The target is a DUF4440 domain-containing protein from Actinomycetes.

Target sequence: MSVPTSAPVPARPGSSDGPGSPGSAGSLGAAAAAREARAALDAFLDALNSRSVPDWAKTLHYPHVRVHDGAVTVWETPEIYIENSTPEVGQLLATGWDHSGWERVDLVQTSPDQVHAQVRFARYDSEDKPLGSFESLYVLTRQDGRWGVLARIGFTA

Starting minibinder sequence: LSFKKVDLTKEELKEFVSILSKEFPGFTDNQIEAVLKFMASKYGDSPEDVLKAAFKILAELEKEQQ

The predicted pose of the binder on its target:
């Protein structure tokens, strides 16, 4: 098994101080990617909570992919996403949904332009009563200088 | 892509909640009102379009809950 050791192990930060340490630029790039990807997750959720489906569509990259209950859905364009997702938000509201929140966000793989986030989010009613929680893997990418959610892969245990 | 806003009067909203509550007794008036207000802000050209859209939403959700 030839698995490269990818971590500059957090327990021993790069103490090698040679001029132009190659790991420093990579570590800064990954740290920036993690911050930007987390901001993109927060923008995604904030837009959904605002009930603005056009704003929600802007937080994604296209083609956008969702895996849910063993089925794959692909939205090729923001216009298609808006058209198909507007009734979905209506259905969500019909369940008593008021807002969603992140219960857990673990950035499990990070590169300068791609981040994989293992998440758990909850739905709440207008009195902050939990309606349910859901686990997923989100793929975030930087494309043309913008981080966005490219894919959402639902998990049912 | 610009959504049209439909201004429902108070009377129209009350009437539509009453209609949909009778058709869909498994949803509360508050749930129905939330759907109507959302669809009025995002969809259609008339109050009748809003009612039809809300009806479709509730009918589909009811089928999924069976």
């Amino acid at each position: 098994m030839s698995v490269p050791t990818s971590a500059p192990v957090p327990a021993r930060p790069g103490s090698s101080d040679g001029p132009g340490s190659p790991g420093s630029a990579g570590s800064l790039g990954a740290a920036a990617a993690a911050r930007e990807a987390r901001a993109a997750l927060d923008a995604f959720l904030d837009a959904l909570n605002s009930r603005s489906v056009p704003d929600w569509a802007k937080t994604l990259h296209y083609p956008h992919v969702r895996v849910h209950d063993g089925a794959v859905t692909v939205w090729e364009t923001p216009e298609i996403y808006i058209e198909n997702s507007t009734p979905e938000v209506g259905q969500l509201l019909a369940t008593g949904w008021d807002h969603s929140g992140w219960e857990r966000v673990d950035l499990v793989q990070t590169s300068p332009d791609q981040v994989h986030a293992q998440v758990r989010f909850a739905r709440y009613d207008s009195e902050d009563k939990p309606l349910g929680s859901f686990e997923s893997l989100y793929v975030l990418t930087r494309q043309d200088g913008r981080w966005g959610v490219l894919a959402r892969i639902g998990f049912t245990a | 892509l610009s959504f049209k806003k439909v201004d429902l009067t108070k009377e129209e909203l009350k009437e539509f909640v009453s209609i949909l509550s009778k058709e869909f007794p498994g949803f509360t008036d508050n749930q129905i009102e939330a759907v109507l207000k959302f669809m009025a802000s995002k969809y259609g050209d008339s109050p009748e379009d809003v009612l039809k859209a809300a009806f479709k939403i509730l009918a589909e959700l009811e089928k999924e809950q069976q």

Every structure and binding outcome described here is a computational prediction, not a measurement.

Step 1 is K42Q, and the model suggests that it leaves affinity for the target far higher than before. In the binder's second helix, K42 rests against target T86. Q42 keeps that contact and adds a hydrogen bond to the backbone of target R51, which lies in a loop, while binder F38 picks up target V53. A neutral amide is well suited to pairing with exposed backbone, and it may help seat the helix against this loop. K42Q is carried forward as the baseline.

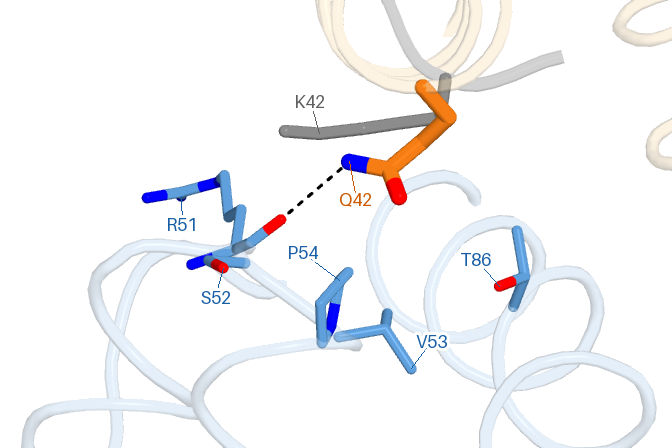
K42Q beside target R51, V53 and T86, with the old side chain in gray, the new one in orange and target residues in blue. Only one of the repeated predictions is pictured each time, with dashes for its possible hydrogen bonds; the description keeps to bonds found in a majority of the models.

Step 2, E64K, is likely an improvement. E64, near the end of the binder's third helix, only grazes target Q91, whereas K64 forms a hydrogen bond to it. Lysine is longer and ends in a hydrogen-bond donor, which probably makes it the better partner here. The baseline becomes K42Q/E64K.

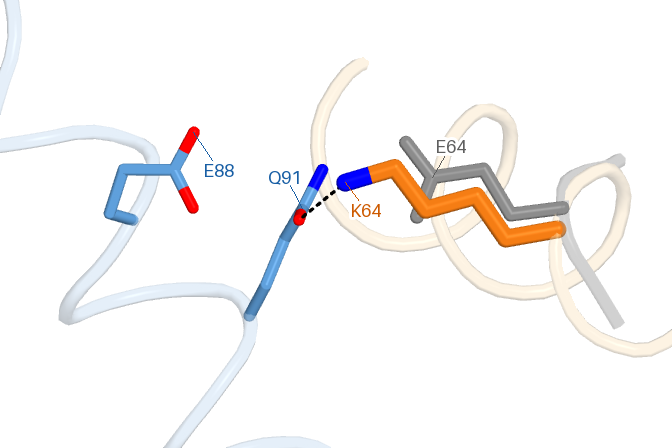
E64K with target E88 and Q91.

Step 3 is L58Q, a variant we'd expect to bind far more weakly than the baseline. Both side chains, in the third helix, only brush target A94. The differences lie elsewhere: binder F27 loses target A94, and binder L61 trades target Q91 for T95. Since L58 has so little contact with the target, a polar replacement may act by disturbing the binder's own hydrophobic packing. The edit is dropped.

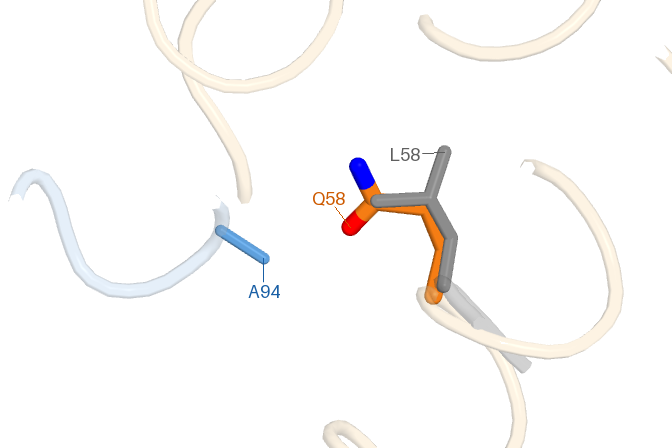
L58Q next to target A94.

Step 4 is Q31Y, and according to the prediction this variant binds the target far worse than the baseline. Q31, in the second helix, lies against target A94. The tyrosine variant cannot be placed reliably on the target, so its contacts are unknown. A broad, rigid ring may not fit where a slim, flexible side chain does. Q31 stays.

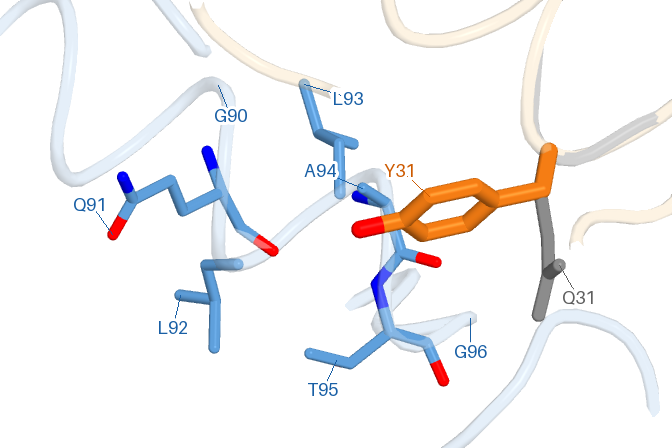
Q31Y laid onto the earlier design's pose, with target residues G90 through G96.

In step 5, the model suggests that F3I leaves affinity about where it was. F3, in the binder's N-terminal loop, makes only glancing contact with target I82, and I3 has no lasting contact with the target. There appears to be little to lose here. The baseline keeps F3.

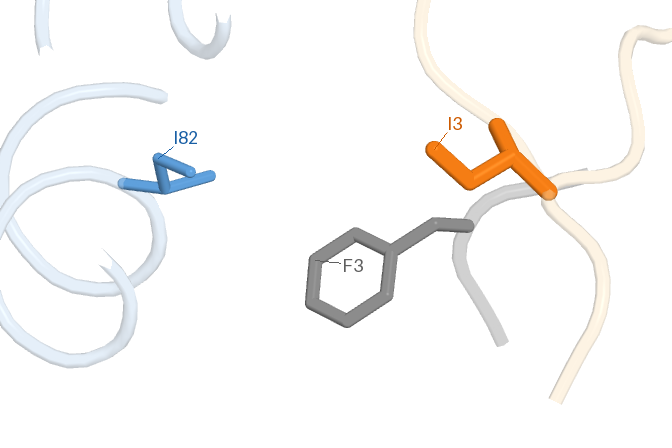
F3I near target I82.

Step 6, F38D, is likely a major setback. From the second helix, F38 spreads across target R51, V53, T86, V89, G90 and L93, while the aspartate variant has no dependable binding pose. A large nonpolar ring suits this largely hydrophobic patch, where G90 leaves room by having no side chain. A short carboxylate would cover less of it and be costly to bury. The edit is discarded.

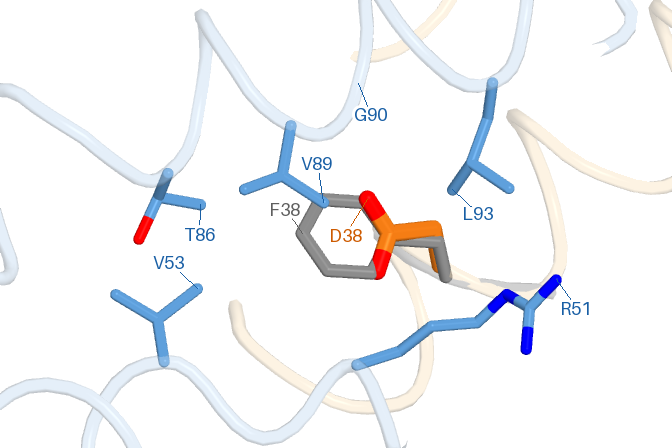
F38D laid onto the earlier design's pose, among target R51, V53, T86, V89, G90 and L93.

Step 7 is L61V, for which we'd expect binding to be stronger than the baseline's. In the third helix, leucine and valine both sit against target Q91 and A94, so the contacts do not explain the gain. Possibly the shorter side chain fits more easily against the target helix while keeping the spot nonpolar. The baseline becomes K42Q/L61V/E64K.

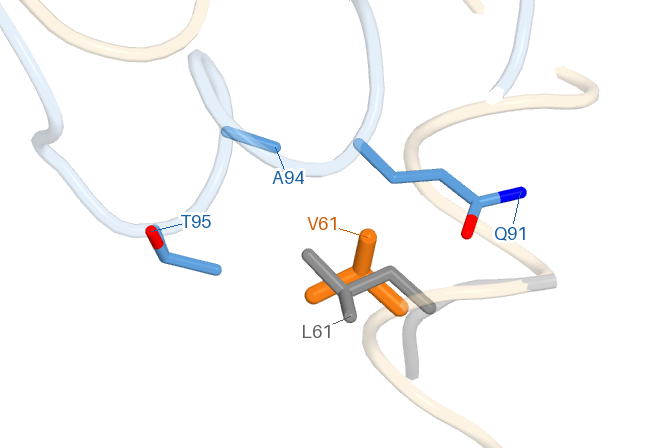
L61V with target Q91, A94 and T95.

Step 8 is L58F, and according to the prediction the variant binds about as well as the baseline. L58 hardly reaches target A94; F58 settles against it, but binder F27 loses its own contact with that residue. One ring may simply be standing in for the other. Set beside L58Q, this suggests that position 58 accepts extra bulk if it stays hydrophobic. L58 is retained.

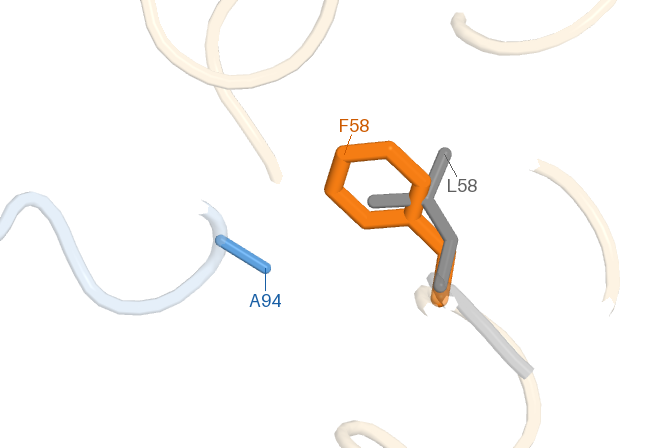
L58F beside target A94.

In step 9, the model suggests that F27L leaves affinity far lower than before. F27, in the loop preceding the binder's second helix, leans on target A94, which L27 only skims. That contact also disappears with L58F at no clear cost, so its loss alone is an incomplete explanation. The ring may support the binder's own packing too, or this corner may need an aromatic group from one position or the other. F27 stays.

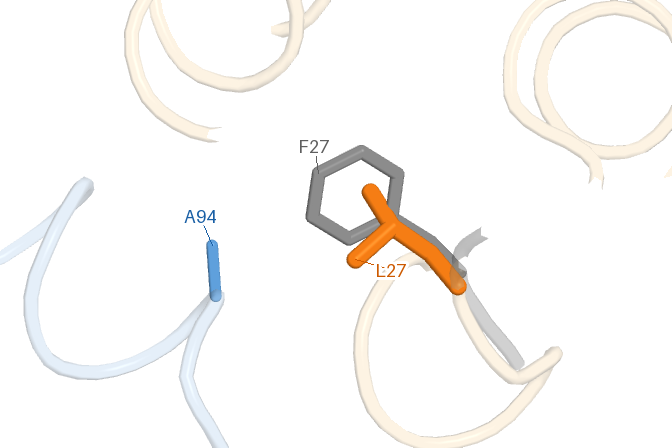
F27L and target A94.

Step 10, F38R, is likely a large setback. The broad contact of F38 with target R51, V53, T86, V89, G90 and L93 gives way to a complex too uncertain to interpret. Arginine is large, so lost volume is unlikely to be the whole story. With both charges faring badly, the patch seems to need a nonpolar side chain. The baseline is unchanged.

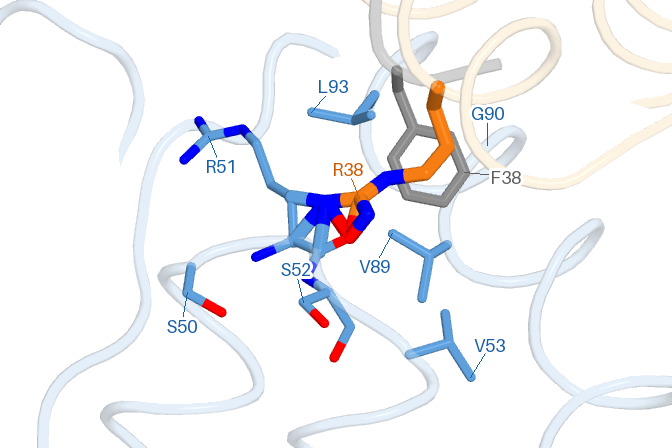
F38R among target residues including R51, V53, V89, G90 and L93.

Step 11 is L58S, where we'd expect far weaker binding than the baseline's. The faint contact of L58 with target A94 disappears, binder F27 again comes away from A94, and binder Q31 gains target G96. Serine and glutamine both do poorly where phenylalanine is tolerated, which supports the inference that position 58 needs hydrophobic bulk to hold this part of the binder in shape. The edit is not kept.

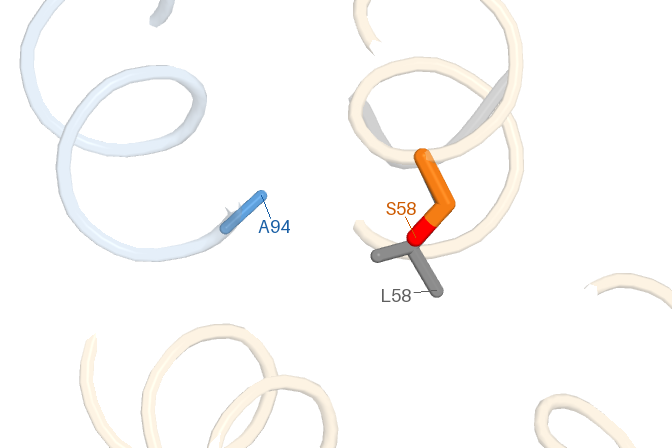
L58S near target A94.

Step 12 is I57P, and according to the prediction this variant binds worse than the baseline. I57, in the third helix, covers target P87, G90 and Q91; P57 keeps G90 and Q91 but loses P87. Binder Q31 also loses its hydrogen bond to the backbone of target A94, and new contacts from Q31 to target G96 and from binder V61 to target T95 apparently do not compensate. Proline has less reach and lacks the backbone NH that helices rely on, so it may also shift the interface. I57 stays.

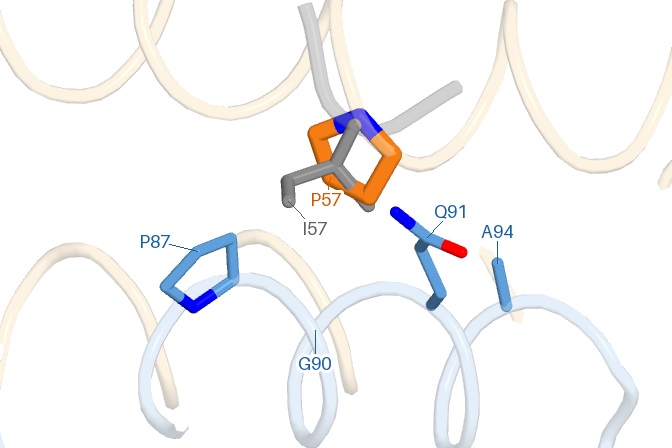
I57P with target P87, G90, Q91 and A94.

In step 13, the model suggests that L1M leaves affinity essentially where it was. At the binder's N-terminus, L1 just brushes target E83, while M1 lies against target I82. The closer contact brings no clear benefit, perhaps because a chain end is too mobile to anchor much. The baseline keeps L1.

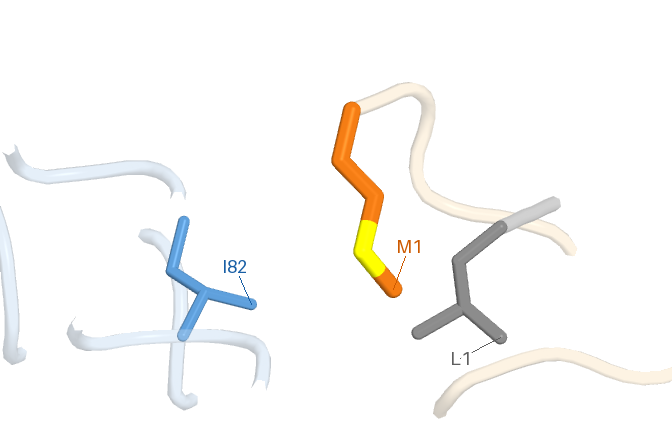
L1M beside target I82, with the old binder laid onto the new pose.

Step 14, I57Y, is likely a severe setback. I57 fits against target P87, G90 and Q91, but with tyrosine the prediction settles on no trustworthy arrangement. Helices can approach closely over a glycine, and a long ring with a polar tip may be more than that gap can hold. The edit is dropped.

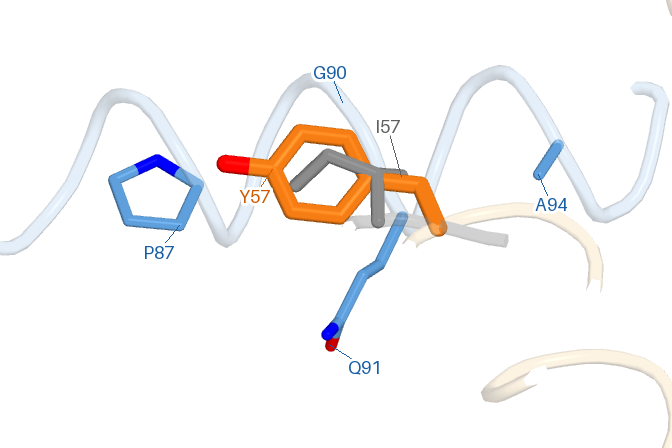
I57Y alongside target P87, G90, Q91 and A94.

Step 15 is F3Q, for which we'd expect binding on par with the baseline's. In this baseline F3 rests on target I82, and Q3 finds no steady partner on the target. Aliphatic and polar replacements have now both made little difference, so this loop contact appears dispensable. F3 remains.

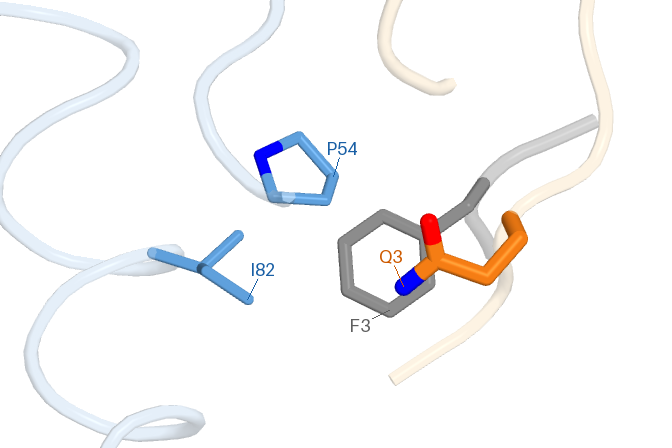
F3Q with target P54 and I82.

Step 16 is A34L, and according to the prediction the variant binds worse than the baseline. A34, in the second helix, scarcely meets target L93. L34 makes fuller contact with it, and binder M39 gains target T86. These added contacts do not account for the decline, though the larger side chain may crowd an already close fit. A34 is retained.

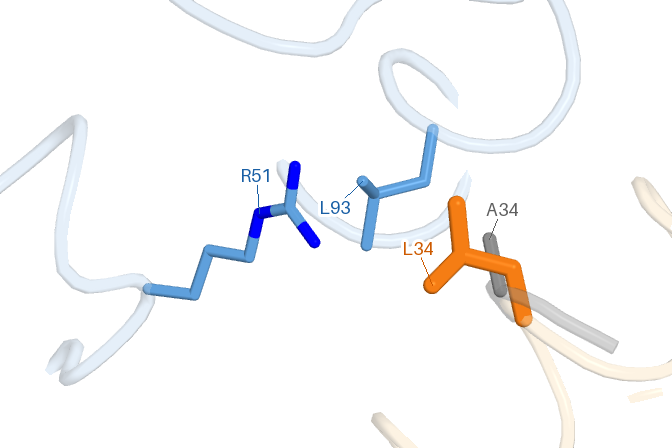
A34L near target R51 and L93.

In step 17, the model suggests that Q31R leaves affinity roughly where it was. Q31 donates a hydrogen bond to the backbone of target A94, whereas R31 lies along target T95 and G96, where the helix ends. The new contacts may offset the lost bond. Together with Q31Y, this suggests that a flexible side chain is easier to accommodate here than a rigid ring. Q31 stays.

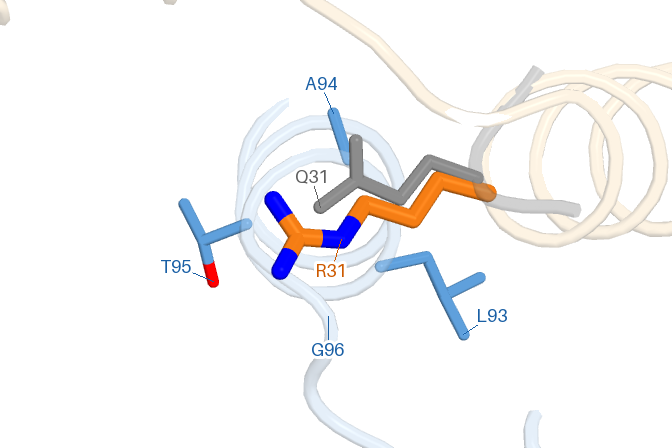
Q31R with target L93, A94, T95 and G96.

The best design overall is K42Q/L61V/E64K. It is predicted to bind far better than the starting design, and its interface is modelled with confidence.

Final sequence: LSFKKVDLTKEELKEFVSILSKEFPGFTDNQIEAVLKFMASQYGDSPEDVLKAAFKILAEVEKKQQ

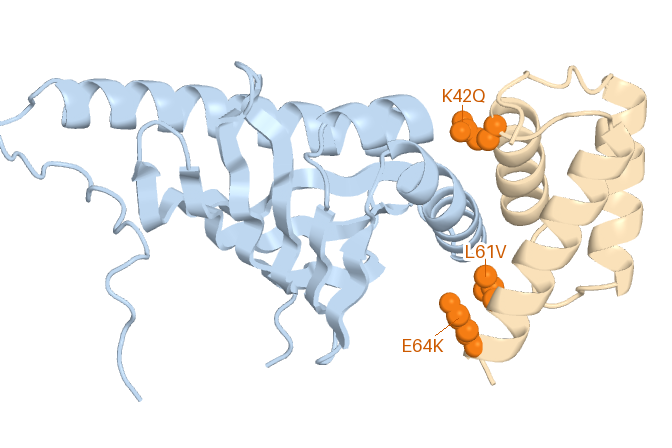
The whole final complex, with the target in pale blue, the binder in pale orange and the K42Q/L61V/E64K side chains as orange spheres.

The predictions favor a binder that lays its second and third helices against the target's helical stretch from T86 to T95 and reaches across to target R51. At the center, they favor well-fitted nonpolar side chains on the binder: aromatic F38 over target V53, V89, G90 and L93, branched I57 against target P87, G90 and Q91, and compact V61 against target Q91 and A94. Near target A94, binder position 27 does better with phenylalanine than leucine, and position 58 needs a hydrophobic residue such as leucine or phenylalanine. Binder V35 and E60 also touch the target but are untested.

Around that center, the predictions favor hydrogen bonds from binder Q42 to the backbone of target R51 and from binder K64 to target Q91, along with a flexible polar residue, glutamine or arginine, at binder position 31. The edits tried at binder positions 1 and 3 matter little. The changes to avoid in the binder, as modelled, are charge at 38, polar residues at 58, proline or tyrosine at 57, tyrosine at 31 and the added bulk of leucine at 34.